Engineer: The target is a bacterial isochorismatase: MKCLLVIDMQEDYVGDSRNVKMYPYNTKELIDLINEKLLEYTSESVIYIVNRFFWELSRKPKRLVNGLSVISNNVFEKRKASCFSNKQLLAYLQNINARELELVGVDGNYCIKASAIDGVVNGYKILFNESLIGIGNHGKFQKTKNTLQRMGIIFKS

The starting nanobody is: QVQLQESGGGLVQAGGSLRLSCTYSGQISSIVALGWFRQAPGKERETVATIKVGDGSTQYADAVKGRFTISRDNAKDTVYLEMNSLKPEDTAVYYCASGSPLRGGGVVDNWGQGTQVTVSS

Co-folded model of the target and the binder:
């Protein structure tokens, strides 16, 4: 089964009230393109990942960004860069016989990079859809891309 | 980068007290949070206590609430963990860590080498 992992598309990082210096994404375009991609997937095969830093005190659920299509209840929170740090995510992917993972969301140099690497280590075929991935530091991204390509990660644009 | 160095660990009797210190240095202006973590043998590292730099707000693991206090001395670039009413279950390597958000959602987390706390019955 091919699954879509929508990573860190949360109000904190892609919402209108975000710290734009820290999260300098073209958020409207990114959301629209991800919504279009979502039409290719069934609800069972769509997984949303939200991030919470270790210093965040609130227990309130992290909110997915306004305007993002939410077609499943498969939402997993992570406190580390890689989404595979959440063992319930791994269990879900195994339960539905996931084999191929398309990664979209933010940030291509950090959470998505780490998740892609761990996805390969866990035996998944990883698709990195660059047009659907927010990249805050483009100068760094060429090195990121080279690293991921050496690991056999498939890039699409 | 940020360098972190813990001190104050040791052997203590159950019911006793210790104060851990962590001095941080380097590129510290980017730090938004500091914390203490611990790892007992055969267990995963877990959060003990955190403190936000901006407003001083704190968070504690349920197992240590009311017994442990995290504090920060800005003048000394030092974060402390005061541990009271220690139990054998508190035996672990204690780590100090700092968090700095990066542009684009990344985190630079820096870790000390750890200090052993052993609580004997």
């Amino acid at each position: 089964m091919k699954c879509l992992l929508v990573i860190d598309m949360q109000e904190d990082y892609v919402g209108d009230s975000r710290n734009v210096k820290m999260y300098p994404y073209n958020t409207k375009e990114l959301i629209d393109l991800i919504n279009e991609k979502l039409l290719e997937y069934t609800s069972e095969s769509v997984i949303y990942i939200v991030n919470r830093f270790f210093w965040e005190l609130s227990r309130k659920p992290k909110r997915l960004v306004n305007g993002l299509s939410v077609i499943s209840n498969n939402v997993f929170e992570k406190r580390k860069a890689s989404c595979f740090s959440n063992k319930q995510l791994l269990a879900y992917l195994q339960n539905i016989n996931a084999r191929e993972l398309e990664l979209v969301g933010v940030d291509g140099n950090y959470c998505i990079k780490a998740s892609a690497i761990d996805g390969v280590v866990n035996g998944y075929k990883i698709l990195f859809n660059e047009s659907l991935i927010g990249i805050g530091n483009h100068g760094k991204f060429q090195k990121t891309k080279n690293t991921l390509q050496r690991m056999g990660i498939i890039f699409k644009s | 980068q940020v360098q972190l160095q813990e001190s104050g660990g040791g052997l203590v009797q159950a019911g006793g007290s210790l104060r851990l210190s962590c001095t941080y240095s380097g590129q510290i202006s980017s730090i938004v949070a500091l914390g203490w973590f611990r790892q007992a043998p055969g267990k995963e590292r877990e959060t003990v206590a955190t403190i936000k730099v901006g407003d001083g707000s704190t968070q504690y693991a349920d197992a240590v609430k009311g017994r442990f206090t995290i504090s920060r001395d800005n003048a000394k670039d030092t974060v402390y963990l005061e541990m009271n009413s220690l139990k054998p279950e508190d035996t672990a390597v204690y780590y100090c860590a700092s968090g700095s958000p990066l542009r684009g959602g990344g985190v630079v987390d820096n870790w000390g080498q750890g200090t052993q706390v052993t609580v004997s019955s």

How does it sit?

Analyst: It rests against target loops. Numbering each chain sequentially, its CDR3 places Pro101 on target Met22, Leu102 on Tyr110, Arg103 on Met22 and Pro24, and Val107 on Phe53 and Trp55. Binder Gly104 hydrogen-bonds through its backbone to Met22 and Tyr25. Elsewhere, binder Ala33, Phe37 and Gln59 meet target Trp55, Phe54 and Leu57, respectively. All structures and outcomes here are computed, not measured.

Engineer: What does R103S/G105V/D109W do in CDR3? Arg103 lies on target Met22 and Pro24, Gly105 only grazes the target, and Asp109 has no lasting contact.

Analyst: It ranks far better and becomes the parent for further swaps. Ser103 hydrogen-bonds to target Gly136's backbone, Val105 makes a backbone hydrogen bond to Tyr23 and meets Tyr110, and Trp109 rests on Trp55. The pose shifts: framework Phe37 and Trp111 gain Trp55 and Phe54, respectively, while binder Ala33 loses Trp55 and Val107 loses Phe53. Covering aromatic surface probably helps, though no single swap can be credited.

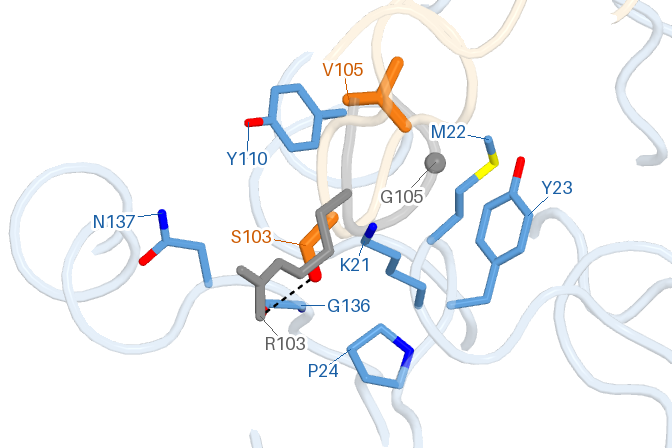
R103S and G105V near target Tyr23, Tyr110 and Gly136, with old side chains gray, new ones orange and target residues blue. Only one of the repeated predictions is pictured each time, with dashes for its possible hydrogen bonds; only those that persist from model to model count as bonds in the text.

Engineer: And V107I, where valine contacts target Trp55?

Analyst: This swap is expected to help and is kept. Isoleucine still contacts Trp55, and its extra carbon may fill the space more snugly.

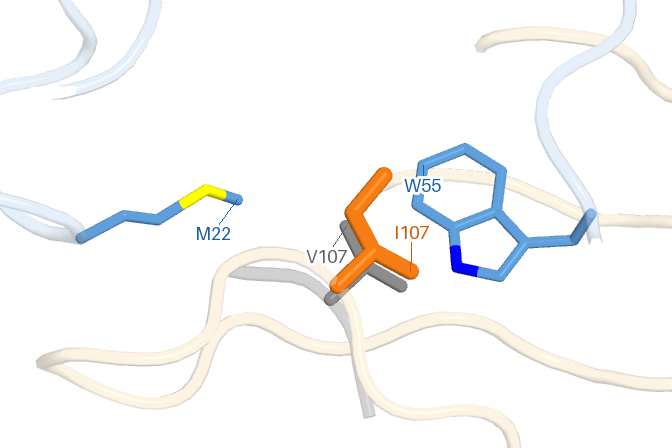
V107I beside target Met22 and Trp55.

Engineer: What about S100V/P101I? Ser100 has no stable partner, and Pro101 touches target Met22.

Analyst: The design ranks better and is the new parent. Val100 also lacks a stable partner, but Ile101 reaches target Lys21 as well as Met22. That broader contact may explain the gain, although the swaps are not separated.

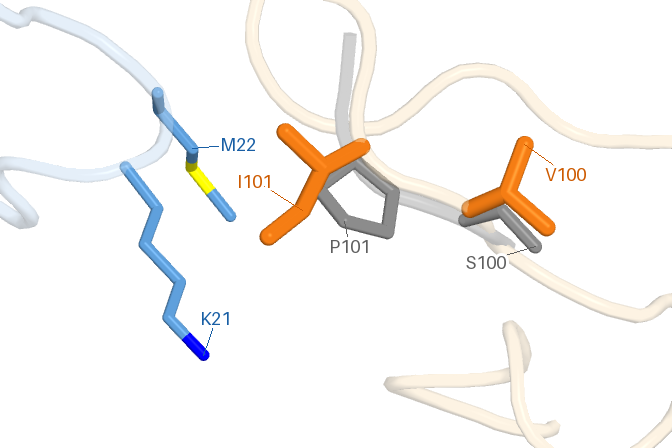
S100V and P101I with target Lys21 and Met22.

Engineer: In Q59Y/G106M, CDR2's Gln59 starts against target Leu57, while Gly106 skims Met22 and Tyr23. What happens?

Analyst: It ranks far worse, so the parent stays. No reliable pose emerges, but CDR3 may need glycine's small size or flexibility at 106.

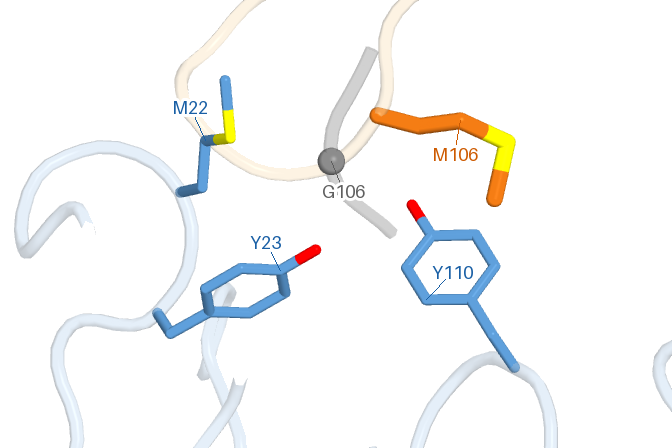
G106M laid onto the parent's pose, near target Met22, Tyr23 and Tyr110.

Engineer: How does I101L/S103G fare? Ile101 contacts target Lys21 and Met22, and Ser103 bonds to Gly136.

Analyst: It is a much poorer predicted binder. Leu101 keeps only Met22, Gly103 loses the hydrogen bond, and binder Ile107 loses a Met22 contact present in the parent. Both the missing hydroxyl and the altered branching could matter.

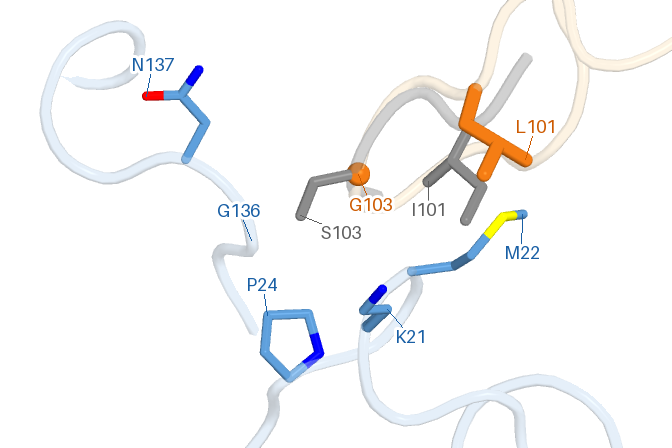
I101L and S103G near target Lys21, Met22 and Gly136.

Engineer: And L102Q/G106T? Leu102 lies against target Tyr110, and Gly106 brushes Met22 and Tyr23.

Analyst: The pair is expected to hurt greatly, and its placement is uncertain. Polar glutamine may suit the aromatic ring less well, and threonine may crowd the loop.

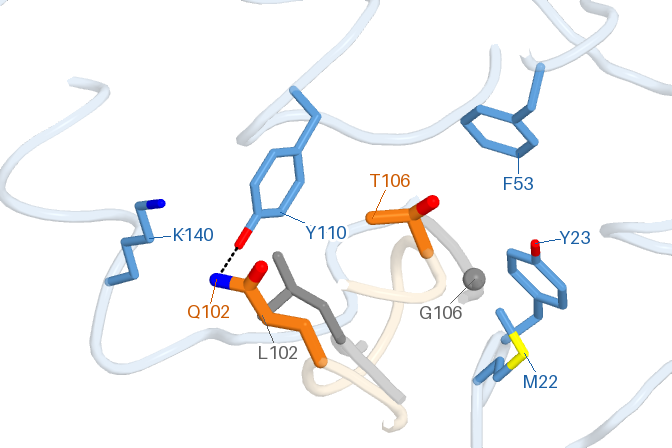
L102Q and G106T with target Met22, Tyr23 and Tyr110.

Engineer: What of I101Y/I107V? Ile101 meets target Lys21 and Met22, while Ile107 spans Met22 and Trp55.

Analyst: It ranks far worse, with no trustworthy pose. Valine undoes an earlier gain, and tyrosine may be too bulky at 101.

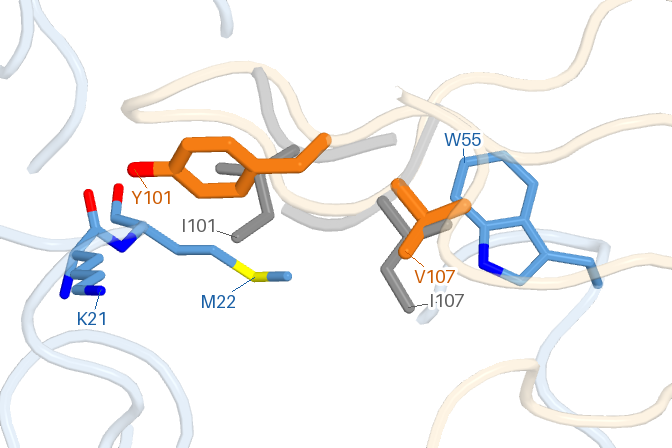
I101Y and I107V near target Lys21, Met22 and Trp55.

Engineer: What does G106L do alone, given glycine's faint contact with target Met22 and Tyr23?

Analyst: It is expected to reduce affinity sharply. The binder cannot be placed reliably, but this isolates position 106: light contact need not mean spare room, and glycine may allow a backbone shape that other residues resist.

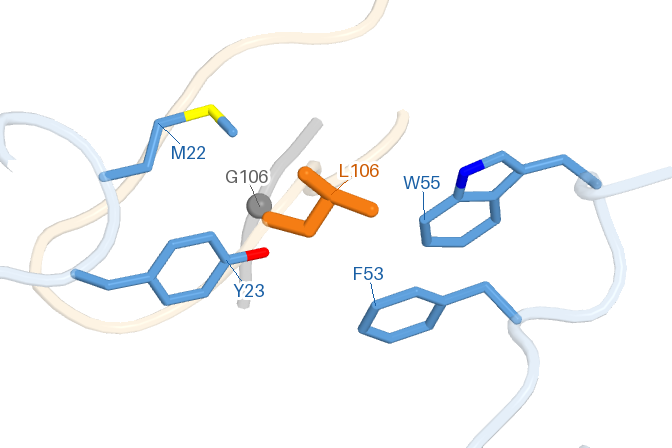
G106L among target Met22, Tyr23, Phe53 and Trp55.

Engineer: Consider V105F/G106M/W109M. Val105 bonds to target Tyr23 and touches Phe53 and Tyr110, Gly106 grazes Met22 and Tyr23, and Trp109 covers Trp55.

Analyst: This design ranks far worse and has no dependable pose. Replacing Gly106 could be enough, so it says little about the other swaps.

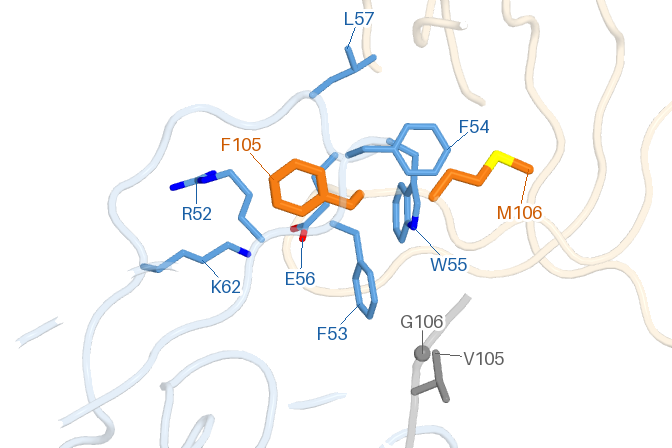
V105F and G106M laid onto the parent's pose, with target Phe53, Phe54 and Trp55.

Engineer: And I101D/G104R? Ile101 rests on target Lys21 and Met22, and Gly104 bonds to Met22 backbone to backbone.

Analyst: Predicted binding is much poorer, and the contacts are unresolved. Aspartate removes nonpolar surface, while arginine may not fit where the backbones meet.

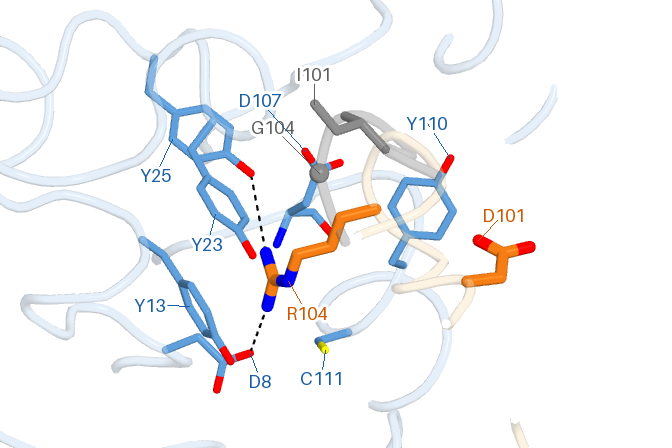
I101D and G104R with target Tyr23, Tyr25, Asp107 and Tyr110.

Engineer: How about Q59H, replacing the glutamine against target Leu57?

Analyst: It ranks worse. Histidine only brushes Leu57, suggesting that flexible glutamine follows that surface better than a ring does.

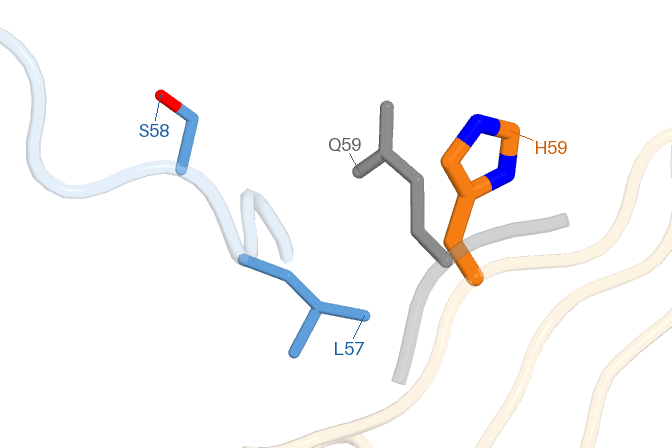
Q59H beside target Leu57 and Ser58.

Engineer: Take Q59R/I101G/L102I. Gln59 contacts target Leu57, Ile101 meets Lys21 and Met22, and Leu102 touches Tyr110.

Analyst: These swaps are expected to hurt. Arg59 hardly reaches Leu57, and Gly101 and Ile102 merely skim Met22. Looser packing at all three positions is the likely cause.

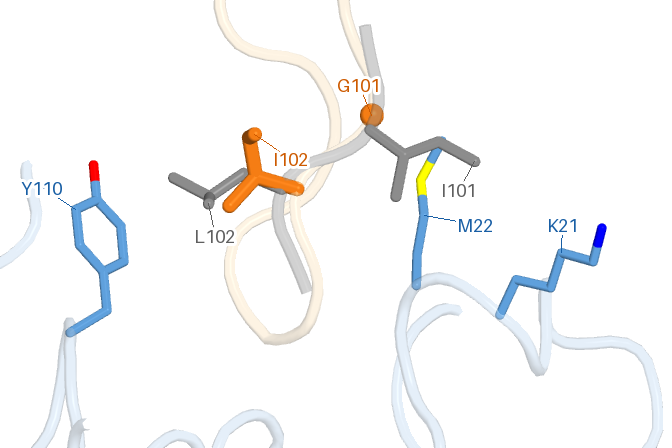
I101G and L102I near target Lys21, Met22 and Tyr110.

Engineer: What about S103T/V105A? Ser103 bonds to target Gly136, while Val105 bonds to Tyr23 and contacts Phe53 and Tyr110.

Analyst: It ranks about level, and the parent is retained. Thr103 hydrogen-bonds to target Lys21's backbone instead and rests on Pro24 and Gly136, while Ala105 keeps only Tyr110. Gains at one position may offset losses at the other.

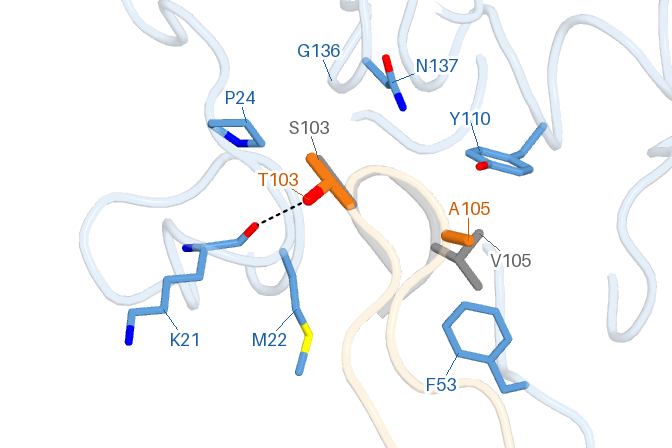
S103T and V105A with target Lys21, Pro24, Tyr110 and Gly136.

Engineer: And L102F/G104R/V105A? Leu102 and Val105 share target Tyr110, Val105 also engages Tyr23 and Phe53, and Gly104 bonds to Met22.

Analyst: A large drop in affinity is expected, with no convincing pose. Both designs carrying Arg104 fare badly, which casts suspicion on it without isolating it.

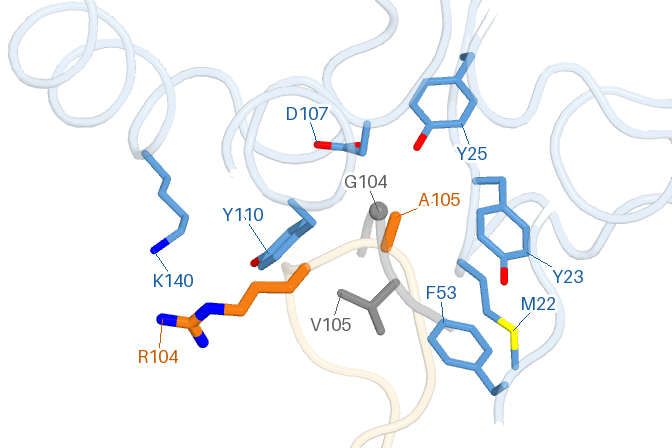
G104R and V105A laid onto the parent's pose, near target Met22, Tyr23 and Tyr110.

Engineer: How does I101R/W109D do? Ile101 lies on target Lys21 and Met22, and Trp109 on Trp55.

Analyst: It ranks far worse, and its pose is uncertain. Charged residues probably substitute poorly for these hydrophobic contacts, and arginine might also repel Lys21.

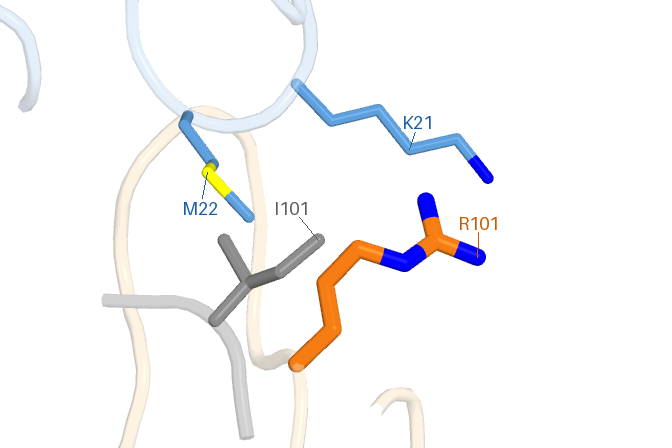
I101R laid onto the parent's pose, beside target Lys21 and Met22.

Engineer: What about I101L/V105F/W109I? Ile101 touches target Lys21 and Met22, Val105 engages Tyr23, Phe53 and Tyr110, and Trp109 meets Trp55.

Analyst: It is a far poorer predicted binder. In a shifted pose, Phe105 reaches target Asp8, Tyr13, Tyr23, Val106, Asp107, Tyr110 and Cys111 but loses the backbone hydrogen bond. Leu101 meets Met22, Phe53 and Trp55, and Ile109 moves to Phe54. Target Trp55 trades binder Phe37 and Thr47 for Val32, Ala33 and Thr50, while binder Leu102 leaves Tyr110. The larger ring may force a less favorable arrangement despite its many neighbors.

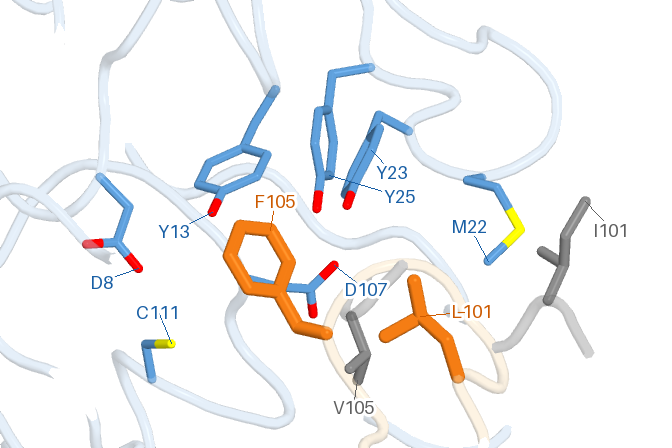
V105F and I101L with target Asp8, Tyr13, Met22 and Tyr23.

Engineer: Which design is best overall?

Analyst: The one carrying S100V/P101I/R103S/G105V/V107I/D109W, which ranks far better than the start and has a confidently predicted interface: QVQLQESGGGLVQAGGSLRLSCTYSGQISSIVALGWFRQAPGKERETVATIKVGDGSTQYADAVKGRFTISRDNAKDTVYLEMNSLKPEDTAVYYCASGVILSGVGIVWNWGQGTQVTVSS

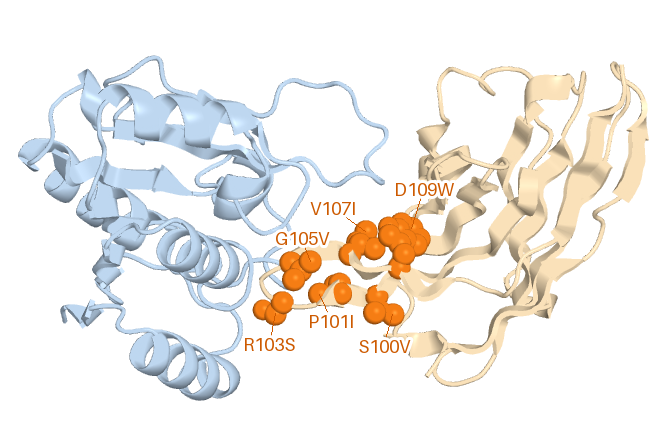
The final complex, with the target pale blue, the binder pale orange and side chains differing from the start as orange spheres.

Engineer: What does this target want from a binder?

Analyst: The predictions favor a largely hydrophobic CDR3, with Ile101 on target Lys21 and Met22, Leu102 on Tyr110, Val105 on Phe53 and Tyr110, Ile107 on Met22 and Trp55, and aromatic Trp109 on Trp55. They also favor a small hydroxyl side chain at binder 103 and backbone hydrogen bonds from Gly104 to target Met22 and from Val105 to Tyr23.

Outside CDR3, binder Phe37 and Trp111 cover target Phe54, Phe37 and Thr47 hold Trp55, Gln59 and Thr47 meet Leu57, and Asp62 forms a salt bridge with target Arg59.

The predictions argue most directly against leucine in place of binder Gly106 and histidine in place of Gln59. From combined swaps, they also discourage other side chains at 106, arginine at 104, phenylalanine at 105, charge at 101, and giving up Leu102 or Trp109.